# Mutating a nanobody against UPF0235 protein E6J17_04835

The target is UPF0235 protein E6J17_04835, from the Terrabacteria group.

Target sequence: MTENEVRFAVRLTPRGGSDAVEGVVDGVLRARVAAPPVEGAANQALLRLLADELGVARRAVRLVAGAAGRQKLVVVEGMTPGEVLARWPGLRV

Starting nanobody sequence: QVQLQESGGGLVQAGGSLRLSCAASGNIISTHPMGWYRQAPGKEREFVAAIMVNGIIFYADSVKGRFTISRDNAKNTVYLQMNSLKPEDTAVYYCASLSGEYWGQGTQVTVSS

Predicted complex (target, then binder):
Amino acid sequence: MTENEVRFAVRLTPRGGSDAVEGVVDGVLRARVAAPPVEGAANQALLRLLADELGVARRAVRLVAGAAGRQKLVVVEGMTPGEVLARWPGLRV
Amino acid sequence: QVQLQESGGGLVQAGGSLRLSCAASGNIISTHPMGWYRQAPGKEREFVAAIMVNGIIFYADSVKGRFTISRDNAKNTVYLQMNSLKPEDTAVYYCASLSGEYWGQGTQVTVSS
């Protein structure tokens, strides 16, 4: 059982001018980061952004799948599905 | 209450194939992100594959290119086609919703060298 972990899909836009969560579309979180899509920089910026937005430690947010590509499966430790849904209504978790 | 039941596990030679099925007793396959996980003895459970409600699919790096997740919403069933099996794929395979609300009992897959 994956108690206190929640997984959700993110569509990431690199080179987006700034780091921001843009909202939820079709059950997927949309996010943009300023970082370029090279050597994991965009992925690391995404994980930092999500950790800051959720108020969790940076190491609590990890990439499960999708390292190469804009569709990411992310896991967050230390939160319940309900807590994540309260922050981002409409997300499919 | 909704239950998930896996089937299709068994013993197979390395390089072989198996197809796992996960039947739901209620209508949750079309409305919940679903996934497959596996656990080998003495190891932590690990992610294998997921299919999102909108059809986006994810795989663990260790199975990408060999395993295929799919679903049949009309039959309330999720599948895992496993090709090119290796001894390190030996584990109990679980079907679950990504939320962790629904879990199957697991089906044993054993890959002999």

All structures and binding outcomes here are computer predictions, not measurements.

## 1. F58W

The thing to know about F58W is that it greatly weakens the predicted interaction with the target. In the starting design, which is the current lead, Phe58 of CDR2 rests against target Ala9, Ala65, Gln71, Lys72 and Leu73, all in strands. With tryptophan there, the nanobody cannot be placed reliably. The double ring may be too large for this patch.

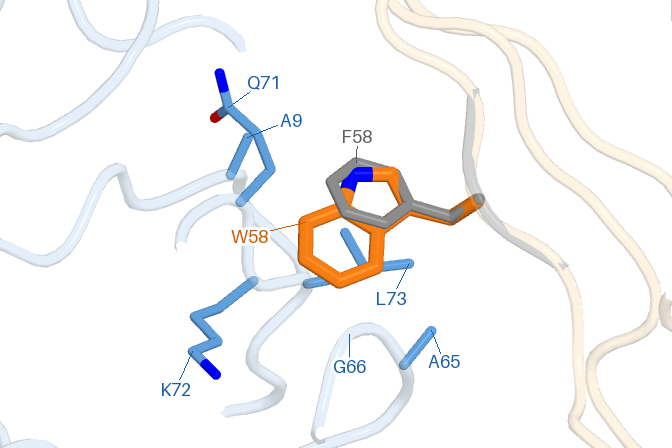
F58W laid onto the starting design's pose, with the old side chain gray, the new one orange, and target residues including Ala9, Ala65 and Leu73 blue. Dashes in these pictures mark polar contacts in a single prediction; the text follows the consensus of the predictions, so the two can differ.

## 2. S99R

I'd call S99R a heavy loser for predicted binding. Ser99, in the binder's CDR3, only grazes target Pro81 and Val93, yet the arginine mutant has no dependable binding pose. A light contact need not mean spare room, and a long, charged side chain probably fits poorly beside these nonpolar residues.

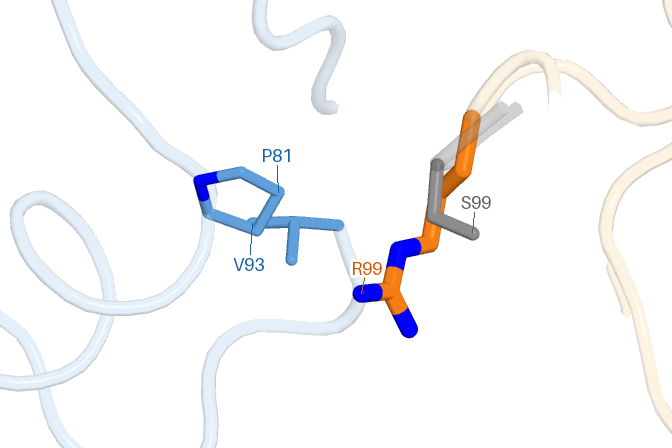
S99R beside target Pro81 and Val93.

## 3. M52W

M52W sharply weakens predicted binding. Met52 of CDR2 brushes target Ala9 and Arg92, and the mutant gives no trustworthy arrangement of the complex. Methionine can bend around its neighbours in a way that a rigid indole ring cannot, which may explain the loss. The starting design remains the current lead.

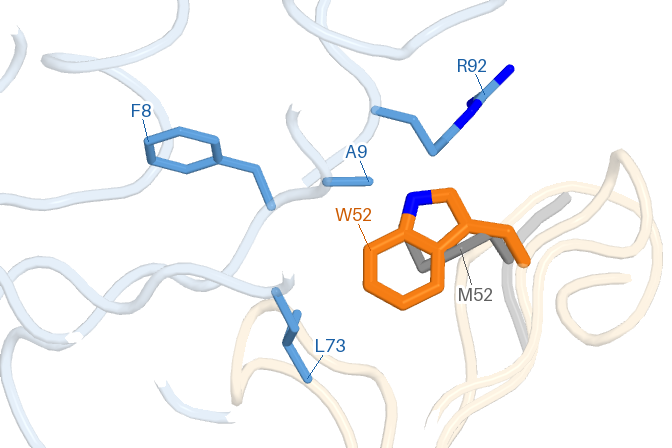
M52W with target Phe8, Ala9, Leu73 and Arg92.

## 4. P33N

Compared with the current lead, the binder carrying P33N shows a gain in predicted affinity. Pro33 of CDR1 lies against target Arg92, in the loop that ends the target chain. Asparagine makes a hydrogen bond to the backbone of that residue. Proline has no hydrogen bond donor, so this new polar link is a likely source of the gain. P33N is carried forward.

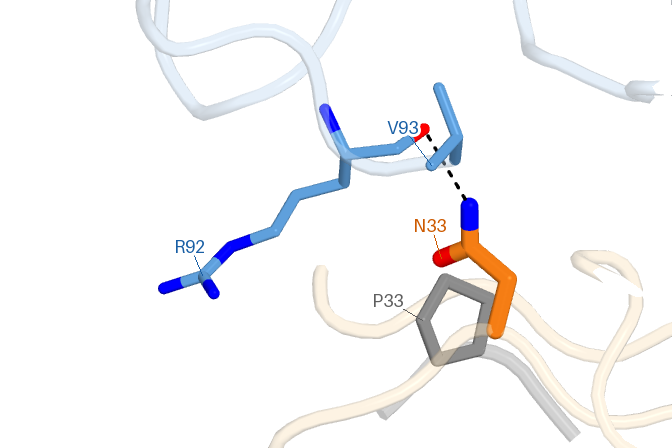
P33N next to target Arg92 and Val93.

## 5. F58Y

In silico, the F58Y mutant's affinity declines steeply relative to the current lead. Tyrosine adds only a hydroxyl to the binder ring that sits among target Ala9, Ala65 and Gln71 to Leu73, but no convincing pose emerges. The extra length or polarity may suit this patch poorly, though there are no reliable new contacts to tell us.

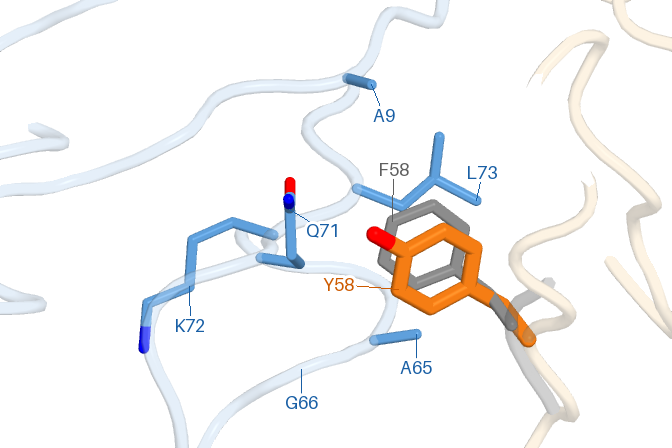
F58Y among target Ala9, Ala65, Gly66, Gln71, Lys72 and Leu73.

## 6. G100N

The point about G100N is that it strengthens the modelled interaction. Gly100 of CDR3 has no consistent contact with the target, whereas asparagine hydrogen bonds to the backbone of target Glu3. Nearby, binder Leu98 gains a backbone-to-backbone hydrogen bond with target Arg7. Replacing a flexible glycine may help settle CDR3 along that target strand. The current lead becomes P33N+G100N.

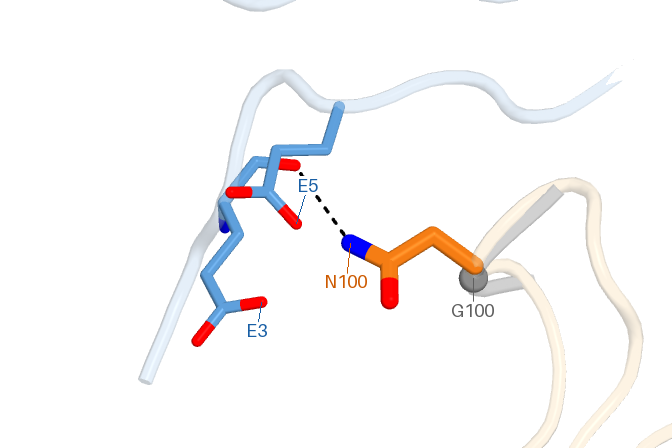
G100N near target Glu3 and Glu5.

## 7. T31F

I'd call T31F roughly neutral for predicted binding. Thr31 of CDR1 hydrogen bonds to target Arg92 through its own backbone, and phenylalanine keeps that bond. A main-chain contact can survive a big change of side chain, which probably explains the tolerance. The current lead keeps threonine.

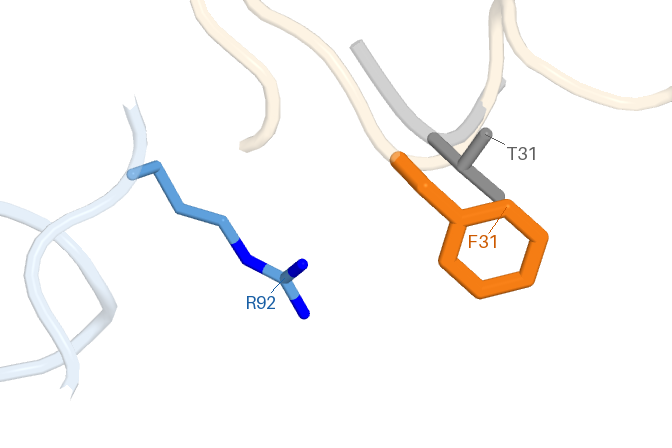
T31F beside target Arg92.

## 8. L98V

L98V is predicted to weaken binding severely. Valine at this CDR3 position still touches target Arg7 but loses leucine's backbone hydrogen bond to it. The binder's framework Tyr37 also loses its hydrogen bond and packing with Arg7, and binder Asn33 loses its bond to the backbone of target Arg92. Valine is shorter and branches next to the main chain, so it may shift the loop and disturb contacts well beyond itself.

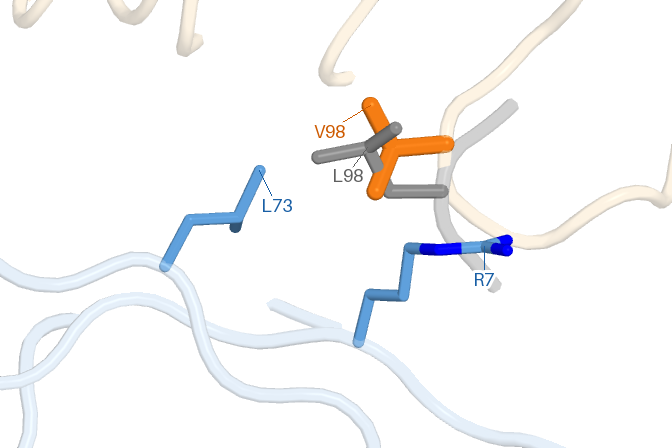
L98V with target Arg7 and Leu73.

## 9. F58M

Against the current lead, the binder carrying F58M shows a loss of computed affinity. Methionine keeps the contacts with target Ala65 and Gln71 to Leu73 but no longer reaches Ala9. Elsewhere, binder Phe47 meets target Ala65, binder Leu98 meets target Leu73, and binder Asn54 hydrogen bonds to the backbone of target Asp26. These additions apparently cannot make up for losing the flat ring.

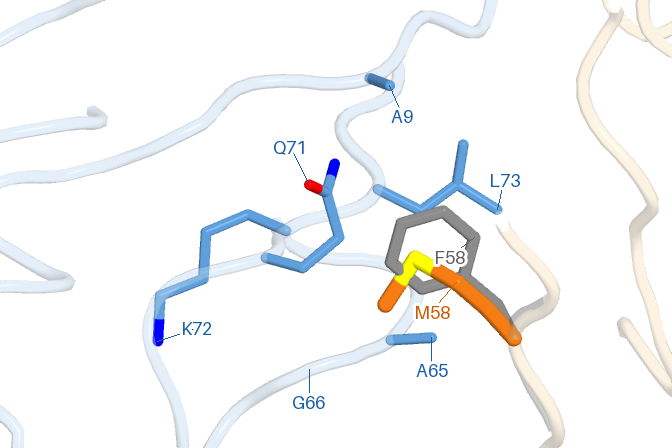
F58M among target Ala9, Ala65, Gln71, Lys72 and Leu73.

## 10. I56L

In silico, the I56L mutant's affinity is about on par with the current lead. Both isoleucine and leucine at this CDR2 position lean on target Gln71. They are nonpolar isomers, and this contact seems indifferent to where the side chain branches. Ile56 stays in the binder.

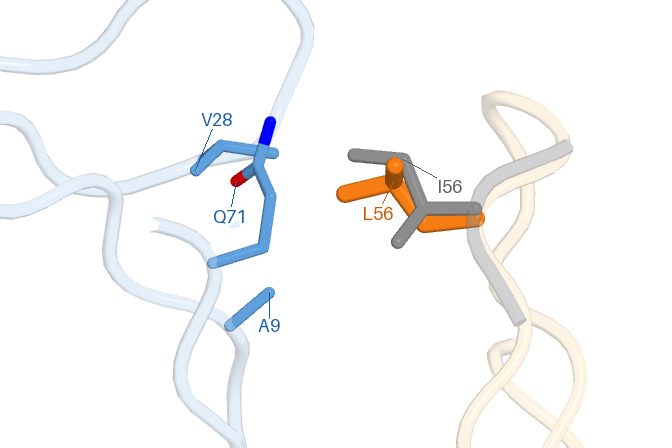
I56L with target Ala9, Val28 and Gln71.

## 11. F58Y with Asn100 present

The thing to know about F58Y, now added to P33N+G100N, is that it again greatly weakens the predicted interaction. This time there is a pose to inspect. Binder Tyr58 hydrogen bonds to the backbone of target Lys72 but loses target Ala9. Binder Tyr37 and Leu98 both lose their hydrogen bonds to target Arg7, and Leu98 its packing there too. Accommodating the hydroxyl may displace the binder, so that a new bond costs more than it brings.

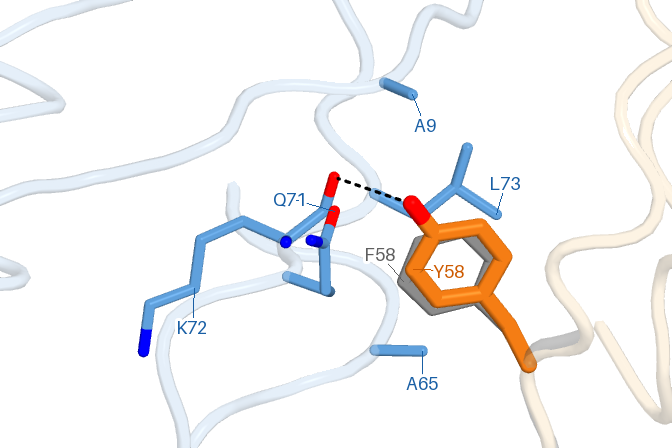
F58Y in the P33N+G100N binder, with target Ala9, Ala65, Gln71, Lys72 and Leu73.

## 12. V53D

I'd call V53D a loser for modelled binding. Val53 of CDR2 sits against target Arg92, and aspartate keeps that contact while adding a salt bridge. Binder Phe47, Met52 and Asn54 also gain contacts, with target Ala65, Leu73 and Asp26 respectively. However, binder Thr31 loses its hydrogen bond to Arg92, and binder Ser99 comes away from target Val93. Those losses, along with the cost of stripping water from a carboxylate, may outweigh the gains.

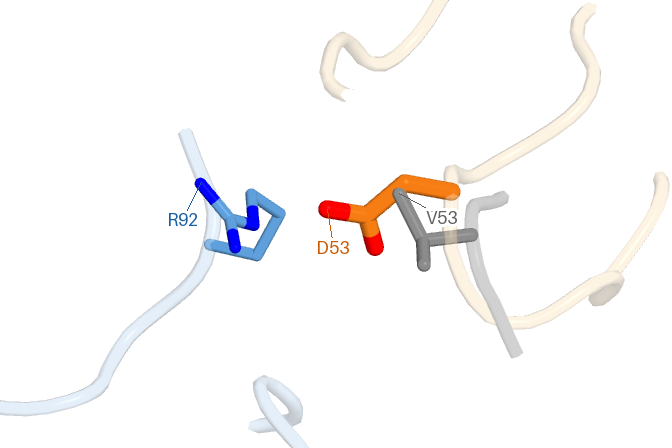
V53D next to target Arg92.

## 13. H32Y

H32Y improves predicted binding. His32 of CDR1 makes no lasting target contact, and tyrosine only skims target Val93. The clearer change is next door, where binder Asn33 now nestles against Val93 and forms a backbone-to-backbone hydrogen bond with it. Tyrosine therefore seems to act indirectly, by positioning CDR1 against the target's tail. The current lead becomes H32Y+P33N+G100N.

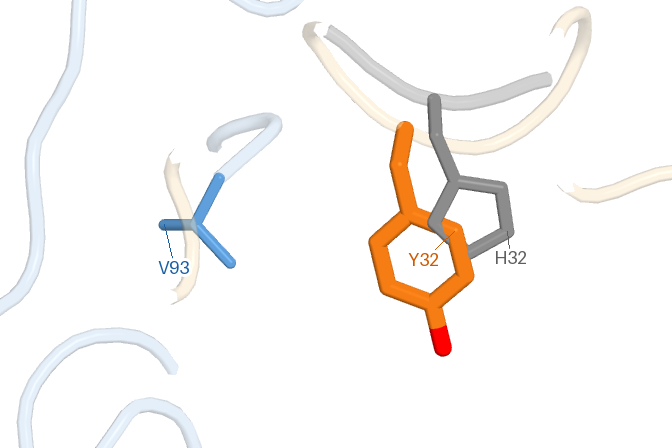
H32Y near target Val93.

## 14. N100E

Compared with the current lead, the binder carrying N100E shows a large loss of predicted affinity. In the current lead, binder Asn100 lies against target Glu5. Glutamate forms a salt bridge with target Arg7 but also puts a negative charge near Glu5. Binder Met52 picks up target Leu73, while binder Asn33 loses its hold on target Val93 and binder Leu98 its backbone bond to Arg7. Charge repulsion and the lost backbone bonds plausibly dominate.

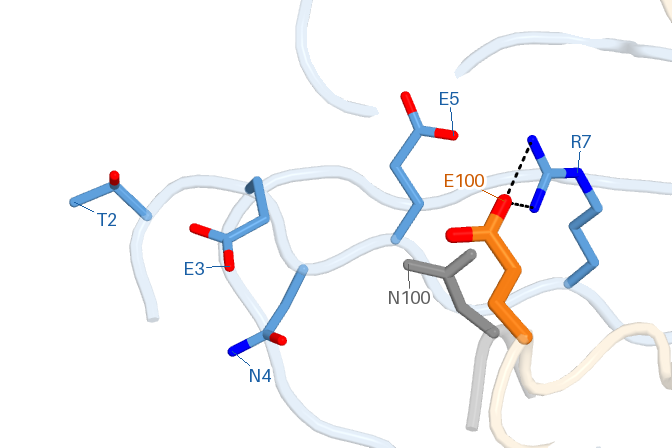
N100E with target Thr2, Glu3, Asn4, Glu5 and Arg7.

## 15. N100R

In silico, the N100R mutant's affinity declines relative to the current lead. Arginine mirrors the previous case: it forms a salt bridge with target Glu5, plus a hydrogen bond to target Thr2, but brings positive charge near target Arg7. The backbone bonds of binder Asn33 to Val93 and binder Leu98 to Arg7 vanish again, and binder Ser99 leaves target Pro81. With opposite target charges side by side, either charge on the binder seems to meet a repelling neighbour.

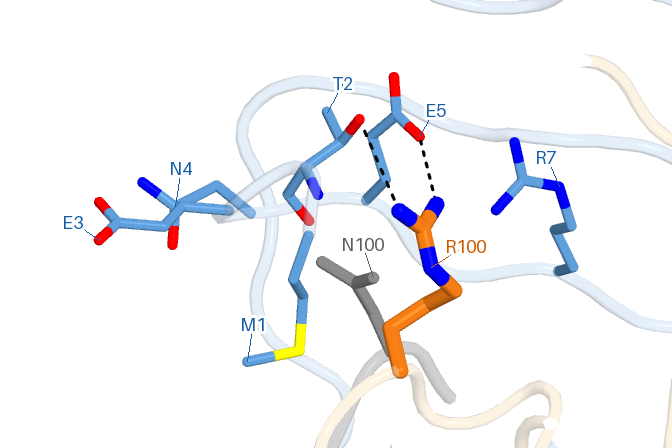
N100R with target Met1 through Glu5, and Arg7.

## 16. F58I

The point about F58I is that it drastically weakens the computed interaction. Where binder Phe58 spans target Ala9, Ala65, Gln71, Lys72 and Leu73, isoleucine reaches only Leu73. Being hydrophobic is evidently not enough here. The patch appears to need the reach and flat shape of a phenyl ring.

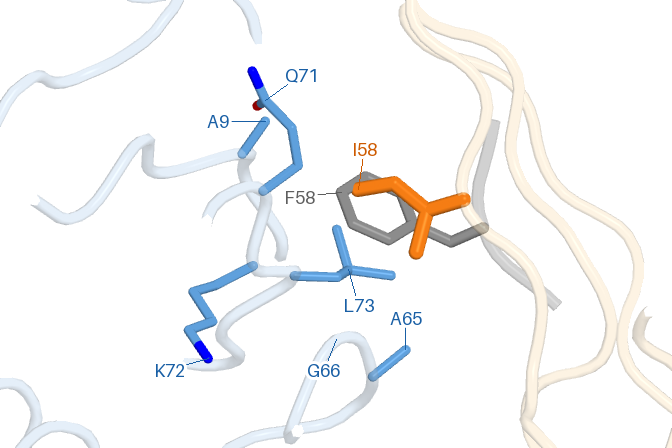
F58I among target Ala9, Ala65, Gln71, Lys72 and Leu73.

## 17. S99T

I'd put S99T among the losers for predicted binding. Binder Ser99 now fits against target Pro81 and Val93, and threonine retains only Val93. Binder Asn33 loses its packing with target Arg92 and its backbone bond to Val93, while binder Leu98 loses its backbone bond to target Arg7. Together with S99R, this suggests a site too tight for even an extra methyl group.

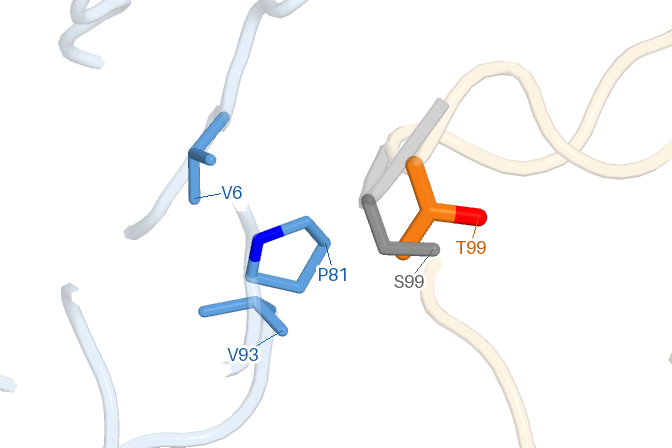
S99T beside target Val6, Pro81 and Val93.

## 18. I56S

I56S weakens predicted binding. In the current lead, binder Ile56 makes only glancing contact with target Val28 and Gln71, and serine keeps just the touch on Gln71. So small a difference does not fully explain the result. Since leucine is tolerated, nonpolar bulk may matter here, perhaps to support CDR2.

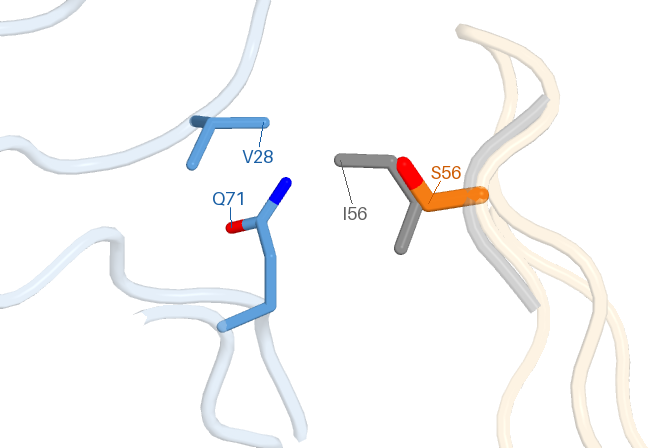
I56S with target Val28 and Gln71.

## The final design and what this target wants

The best design is H32Y+P33N+G100N. It is predicted to bind far better than the starting nanobody, and its interface is modelled with confidence.

Final sequence: QVQLQESGGGLVQAGGSLRLSCAASGNIISTYNMGWYRQAPGKEREFVAAIMVNGIIFYADSVKGRFTISRDNAKNTVYLQMNSLKPEDTAVYYCASLSNEYWGQGTQVTVSS

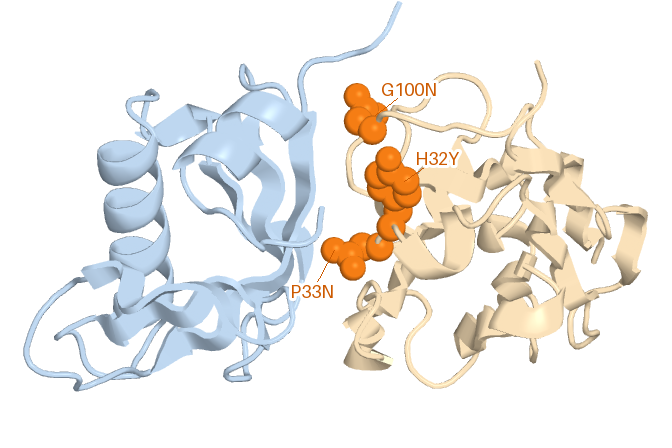
The final complex, with the target pale blue, the binder pale orange, and the side chains of H32Y+P33N+G100N as orange spheres.

The predictions favor phenylalanine at binder position 58, covering the target's strand surface from Ala9 to Ala65 and Leu73. Larger, hydroxylated, flexible and branched replacements all fare worse. Around it, binder Phe47 contacts target Val64 and Leu73, Met52 is preferred to tryptophan beside target Ala9, and position 56 does better with isoleucine or leucine than with serine.

They also favor backbone hydrogen bonds near both ends of the target chain. At target Arg92 and Val93, that means asparagine at binder position 33, supported by tyrosine at 32, with valine preferred to aspartate at 53. Binder position 31 bonds through its backbone and accepts threonine or phenylalanine. At target Arg7, binder Leu98 supplies the backbone bond and Tyr37 adds a further hydrogen bond. Binder position 99 is best left as a small serine, and position 100 as a neutral, polar asparagine.

The changes to avoid, on these predictions, are extra bulk at binder positions 52, 58 and 99, valine at 98, and either charge at 100. A new salt bridge or hydrogen bond is a poor trade here when it costs the backbone bonds already in place.